# Side-chain swaps in a minibinder against a bacterial YdhG-like protein

Target, a bacterial YdhG-like domain-containing protein: MPSKNTPPATVDEYIAQLPENVQQIMTKIRAVIKEAAPMAEEKISYGMAGYYLNGGLIWFGGYKKHIGIYPRTAGMVALKEVTAYKGTKGSVHFPLDEPMPYDLIRKIVETRVAENTKT

Starting minibinder, 73 residues: QSFEEMLHEAPMSEESLDELISLMILAQNGNPEEEFKKVDFSGFSPEDLSKFLKIFAAFVREKKAKEAAAANQ

A model of the two together, with the target as the first chain:
Amino acid sequence: MPSKNTPPATVDEYIAQLPENVQQIMTKIRAVIKEAAPMAEEKISYGMAGYYLNGGLIWFGGYKKHIGIYPRTAGMVALKEVTAYKGTKGSVHFPLDEPMPYDLIRKIVETRVAENTKT
Amino acid sequence: QSFEEMLHEAPMSEESLDELISLMILAQNGNPEEEFKKVDFSGFSPEDLSKFLKIFAAFVREKKAKEAAAANQ
């Protein structure tokens, strides 16, 4: 769960506040995002790791039982693999007790980059 | 009080919070009124709905203020 006492100033600090097994997963997701969107600005926003590229690109957070990825868009839902995962209407949830689908997360980021770079 | 402080201090259900975060991201990129109309509130508790609406209103006010300040540059 995100800390309620002092918000982290950096994504490094945010990840460090999470349980060790979650830290490893979050670090790999961070690397996937940086590889797929190398020009994106990384900062803490909405209490979690946020990325900006021509506006809001992607957010991800570590929770008790899942990783949450925001926003949930029609382009993301068109990736049929995404529909296999439960979530909320606003977020795709990847359970921590299942293998983390880093290739799918990469596709999600690439979709968001395409959505934000259209003229 | 900033919308970010309100968000940090306002416990709400996972479903309500996820919807609010996604709404703010999409509204930041586009039209807040259009994105707001898409949200289905039928499952919200009265407490969560109240918090959601207050925080989103603050977010929109801050967005509009930033846009107005930029236009005066």

The site combined the target's strand residues M48, W59, Y70 and H93 with loops bearing Y46, P71 and T88 to S91, and with its N-terminal segment. Binder helix 1 placed F3 and L7 against target Y46. Helix 2 laid I21, M24 and I25 across the hydrophobic surface, while its D18 hydrogen-bonded to target Y70, T88 and H93.

All structures and binding effects were computed, not measured. Each mutant was compared with the parent sequence, meaning the best design up to that point.

1. The swap E14N, in helix 2, weakened predicted binding and was dropped. The glutamate had rested against target H93, whereas asparagine found no lasting partner, perhaps because it was shorter or lacked the charge.

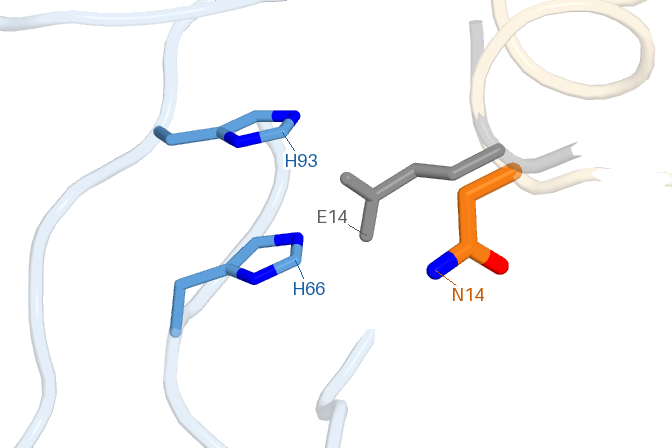
E14N, with the old side chain gray, the new one orange, and target H66 and H93 blue. These views use one predicted model apiece and draw its polar contacts as dashes; a bond that most other predictions lack is treated as absent in the text.

2. E14P also scored below the parent sequence. The contact with target H93 again disappeared, and binder I21 lost touch with target Y46. Losing glutamate may explain both results at this position, with proline possibly disturbing the helix as well.

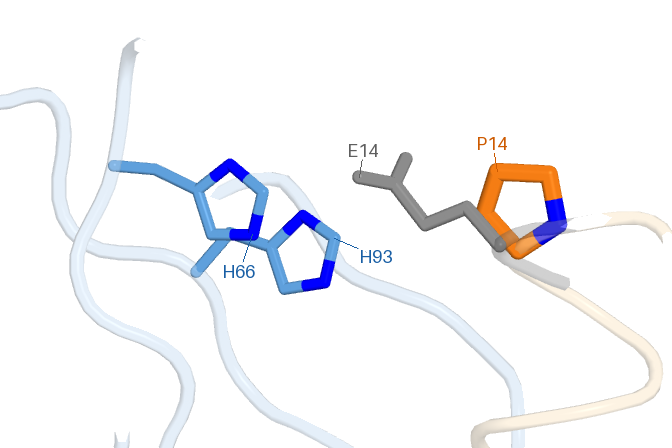
E14P beside target H66 and H93.

3. Together, L7Q and I25E were predicted to destabilize the complex greatly. Binder L7 had met target Y46, and I25 had nestled among target Y46, G56, W59, Y70 and P71. The mutant could not be placed reliably, so its contacts were unknown. Polar groups probably suited this hydrophobic surface poorly, but neither swap could be blamed alone.

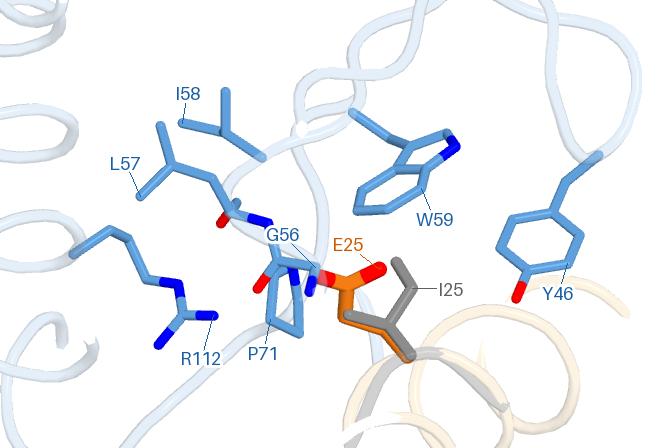
I25E laid onto the earlier design's pose, near target Y46, G56, W59 and P71.

4. E15Q, in helix 2, gave stronger predicted binding and became the parent sequence. Glutamate had touched target T88; glutamine held no regular contact, and the binder shifted. Binder E4 gained a hydrogen bond to the backbone of target Y46, while H8 gained one to the backbone of target N5 and met target P7. Binder E14 left target H93, and D18 lost packing against target T88 and G90. The benefit may have come indirectly, through better seating of helix 1.

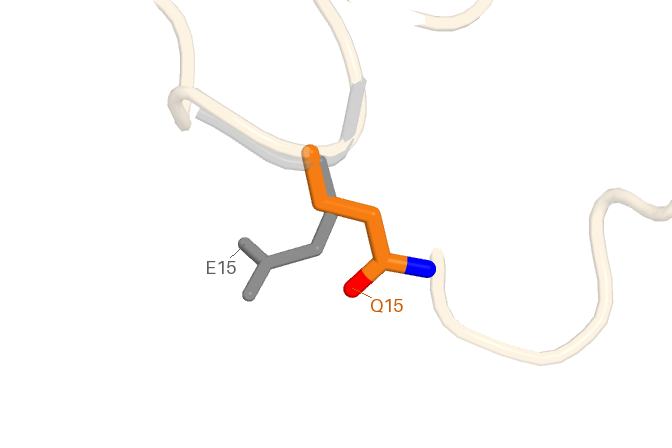
E15Q, with the old binder laid onto the new pose.

5. The mutant with F3Q and E5F scored far below the parent sequence. Position 3 lost its contact with target Y46, and position 5 engaged the target with neither side chain. The binder shifted, separating its H8 from target P7 and its E14 from target Y63 and K64. Lost aromatic packing was a plausible cause, although the swaps were not tested separately.

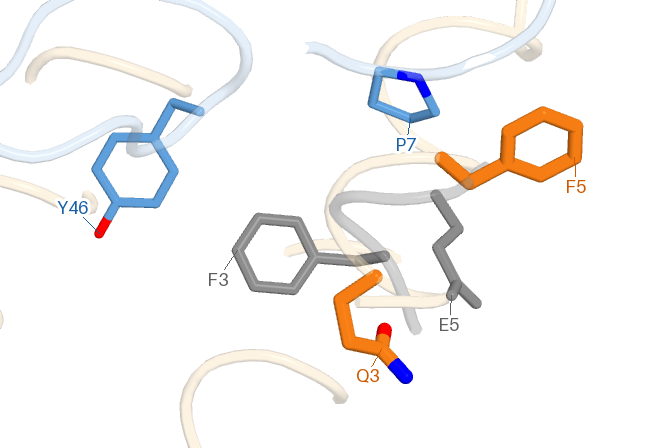
F3Q and E5F with target P7 and Y46.

6. With I21P, predicted binding was much weaker. Isoleucine had bridged target M48 and Y70, but proline reached only M48, and binder D18 lost its hydrogen bond to target T88. Proline lacks the backbone NH that a helix relies on, so it probably distorted the middle of helix 2.

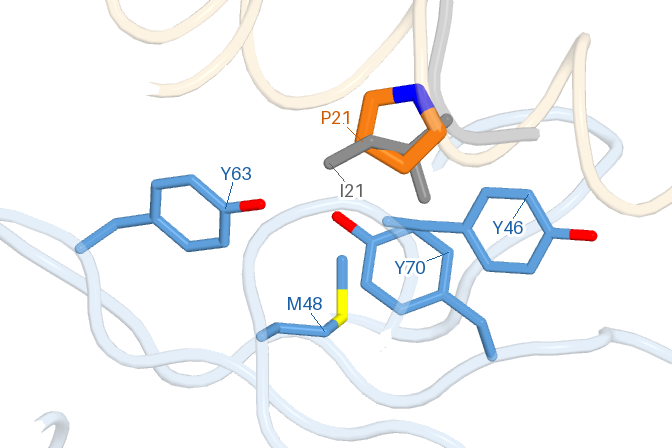
I21P among target Y46, M48, Y63 and Y70.

7. I25L was predicted to destabilize the complex. Both isomers contacted target Y46, W59 and Y70, although binder H8 lost its bond to the backbone of target N5. The local contacts did not explain the decline; isoleucine's branching may simply have fitted the rings better.

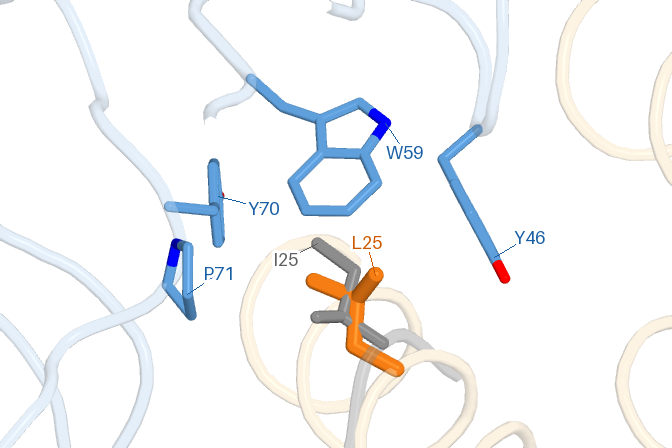
I25L against target Y46, W59, Y70 and P71.

8. The pair E9Y and N29E scored above the parent sequence, and both swaps were carried forward. Neither old residue had a persistent partner. In helix 1, the new Y9 lay against target N5 and P7 and hydrogen-bonded to the N5 backbone, while binder E29 only grazed target G56. Aromatic rings pack well with proline, which offered one explanation, but neither swap was isolated.

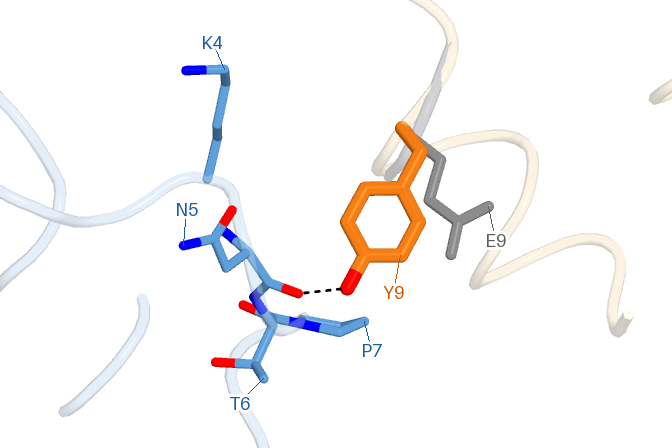
E9Y beside target K4, N5, T6 and P7.

9. Y9I left predicted binding about the same, so tyrosine stayed. Isoleucine still touched target N5 but gave up the hydrogen bond and the contact with target P7. Those interactions were apparently dispensable, a caution against crediting the previous gain to the ring.

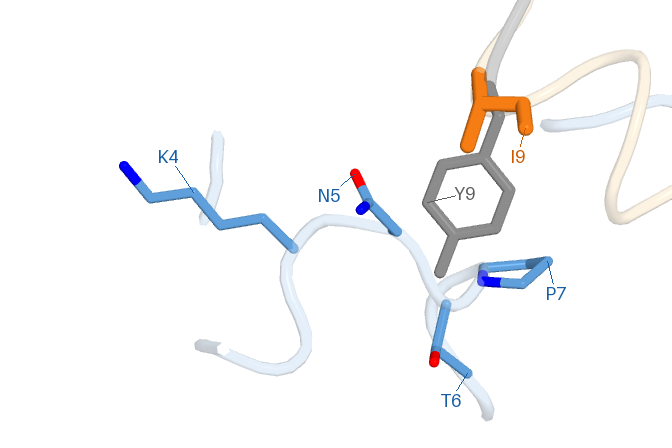
Y9I beside target K4, N5, T6 and P7.

10. Combining E4D with D18G made predicted binding far weaker. Binder D4 kept the hydrogen bonds to the backbone of target Y46 and G47, with its packing moved from target S45 to I44, and binder F3 lost target Y46. Glycine at position 18 gave up the bonds to target Y70, T88, S91 and H93. Removing that network and loosening the helix were likely costs, though E4D may have contributed.

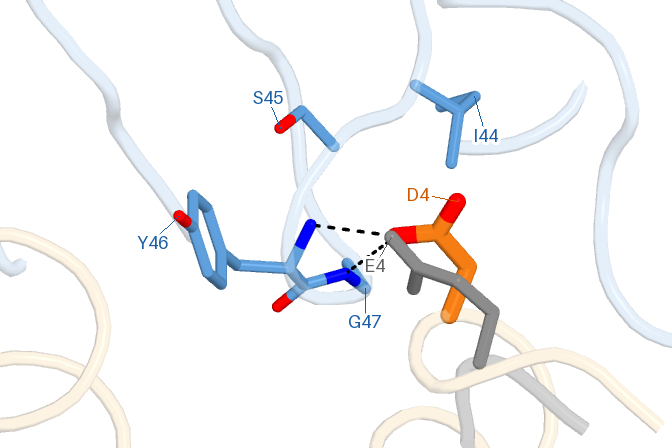
E4D with target I44, S45, Y46 and G47.

11. The mutant carrying H8Y and N31D scored level with the parent sequence and was not kept. Like histidine, Y8 bonded to the backbone of target T6 and lay against T6 and P7, and it also reached target P8. Binder loop position 31 had no regular contact either way. The added packing brought no evident net benefit.

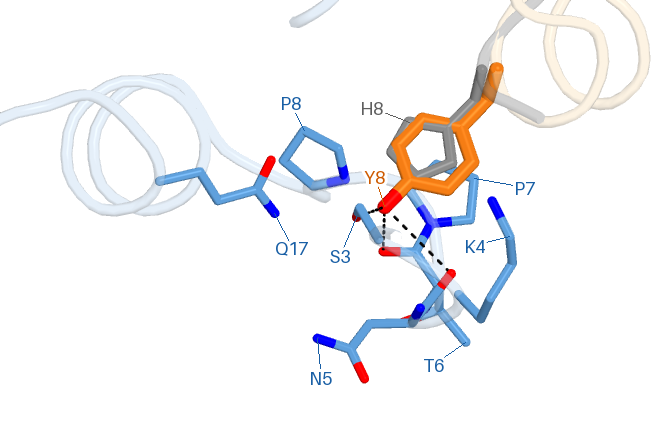
H8Y along target residues S3 to P8.

12. E4Y was predicted to destabilize the complex severely. Glutamate had touched target S45 and hydrogen-bonded to the backbone of Y46 and G47. Tyrosine instead met target P7 and I44 and bonded to the backbone of P8. A carboxylate is well suited to accepting bonds from neighboring backbone NH groups, and the new contacts apparently could not replace that grip.

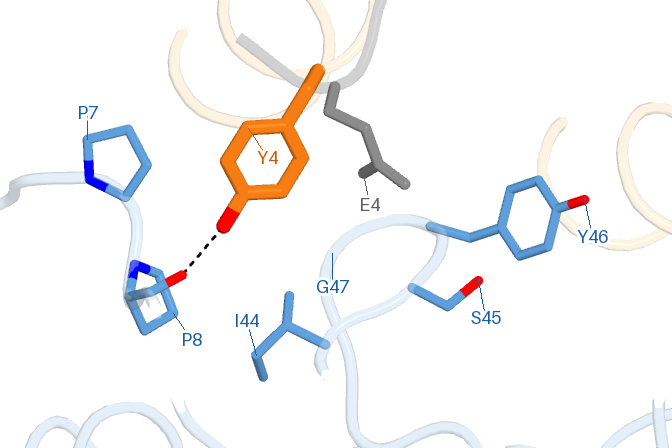
E4Y with target P7, P8 and I44 to G47.

13. L26A strengthened predicted binding and joined the parent sequence. Although leucine had touched target P71 in the starting design, it no longer did so consistently, and alanine had no partner either. The contacts did not explain this gain in helix 2.

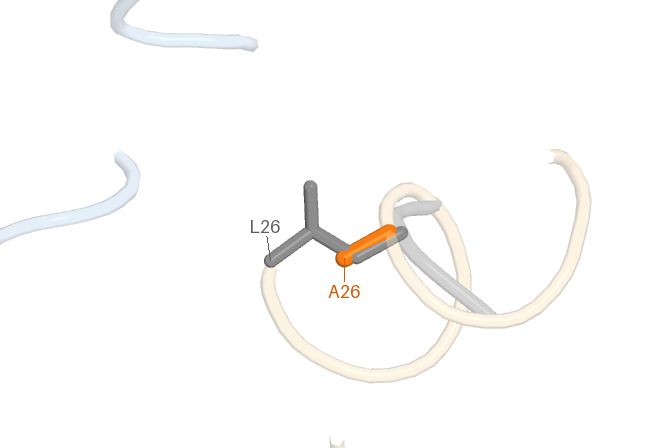
Close-up of L26A on the binder.

14. L7S scored below the parent sequence. Serine lost the leucine's contact with target Y46, and binder E4 lost its packing against target S45, although binder E29 gained a bond to the backbone of target G56. A small polar side chain probably covered the tyrosine ring poorly.

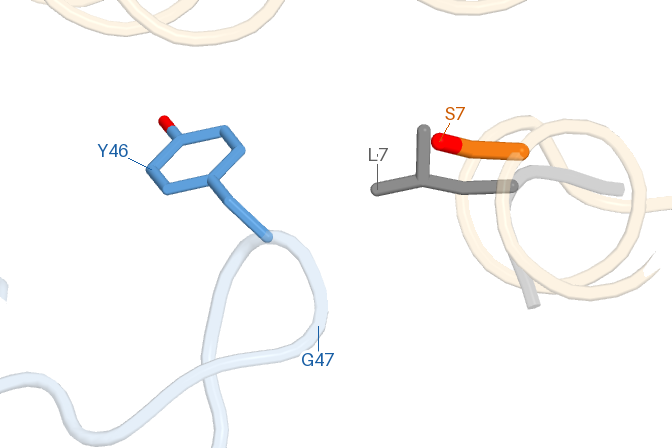
L7S near target Y46 and G47.

15. With P11N, predicted binding was essentially unchanged, and proline was retained. This binder loop residue had only brushed target P2, and asparagine made no lasting contact. Binder E14 also lost packing against target K64, suggesting that neither contact mattered much.

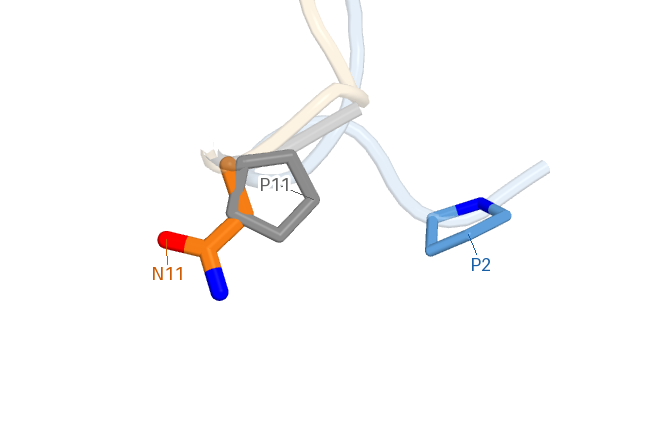
P11N near target P2.

16. S22Q with V39E gave much weaker predicted binding. Binder S22 had sat against target G90; glutamine kept that contact, reached target Y70, and hydrogen-bonded to T88 and the G90 backbone. Binder loop position 39 had no steady partner before or after. The added contacts did not explain the loss. Glutamine may have crowded the site, or E39 may have unsettled the binder's fold.

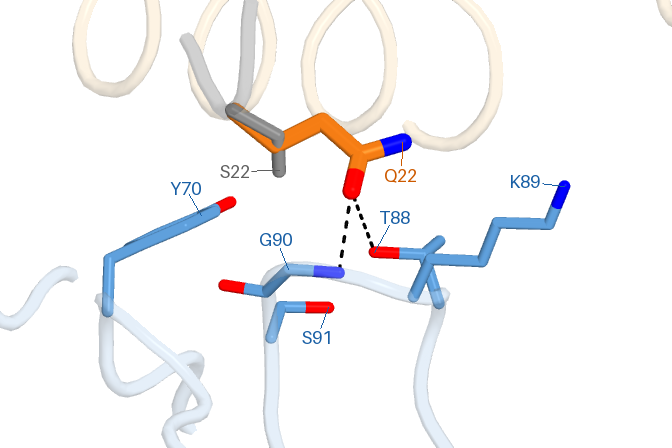
S22Q with target Y70 and T88 to S91.

17. L7V with E19A scored about the same as the parent sequence, which was retained. Valine only skimmed target Y46 and G47, and position 19 lacked a regular contact in both forms. Binder D18 gained packing against target T88 and a bond to H93, which may have offset the looser fit at position 7.

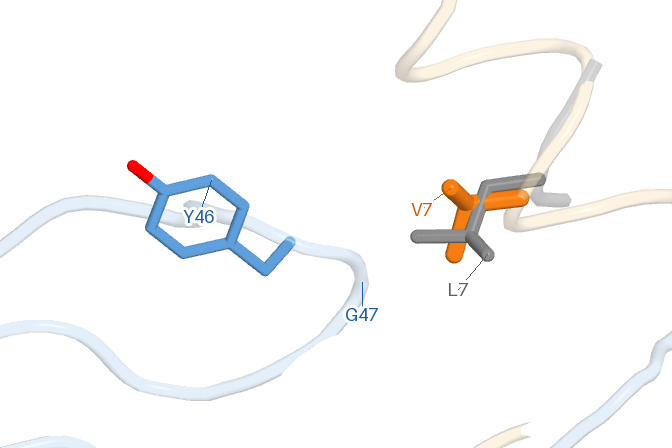
L7V near target Y46 and G47.

The best design carried E9Y, E15Q, L26A and N29E. It scored far above the starting binder, and its interface was predicted with confidence.

Final sequence: QSFEEMLHYAPMSEQSLDELISLMIAAQEGNPEEEFKKVDFSGFSPEDLSKFLKIFAAFVREKKAKEAAAANQ

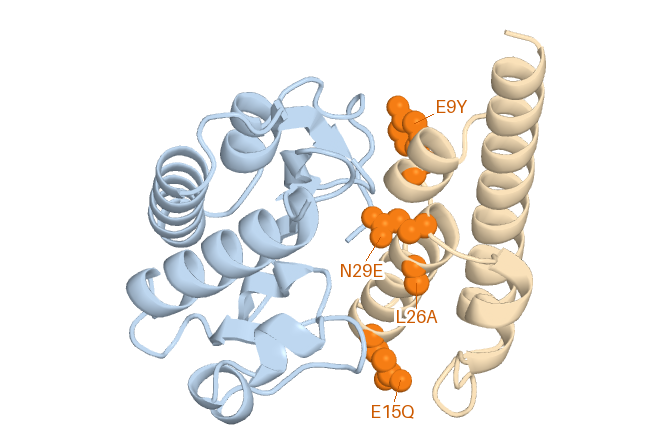
The final complex, with the target pale blue, the binder pale orange, and side chains that differ from the start as orange spheres.

The predictions favored a binder that covered target Y46, M48, W59 and Y70 with hydrophobic side chains, supplied here by F3, L7, I21, M24 and I25. Isoleucine was preferred to leucine at position 25, while valine at position 7 was tolerated alongside E19A. Two binder carboxylates flanked this patch: E4 held the backbone of target Y46 and G47, and D18 bonded to target Y70, T88 and S91. Glutamate was also preferred at binder position 14, which finally lay against target Y63 and K64. Binder positions 8 and 9, facing the target's N-terminal segment, accepted other bulky residues, and glutamine at 15 and alanine at 26 were favored without steady contacts of their own.

The predictions argued against proline at binder positions 14 and 21, serine at 7 and tyrosine at 4. Less certainly, because the swaps came in pairs, they disfavored polar residues at 3 and 25, glycine at 18 and a longer side chain at 22.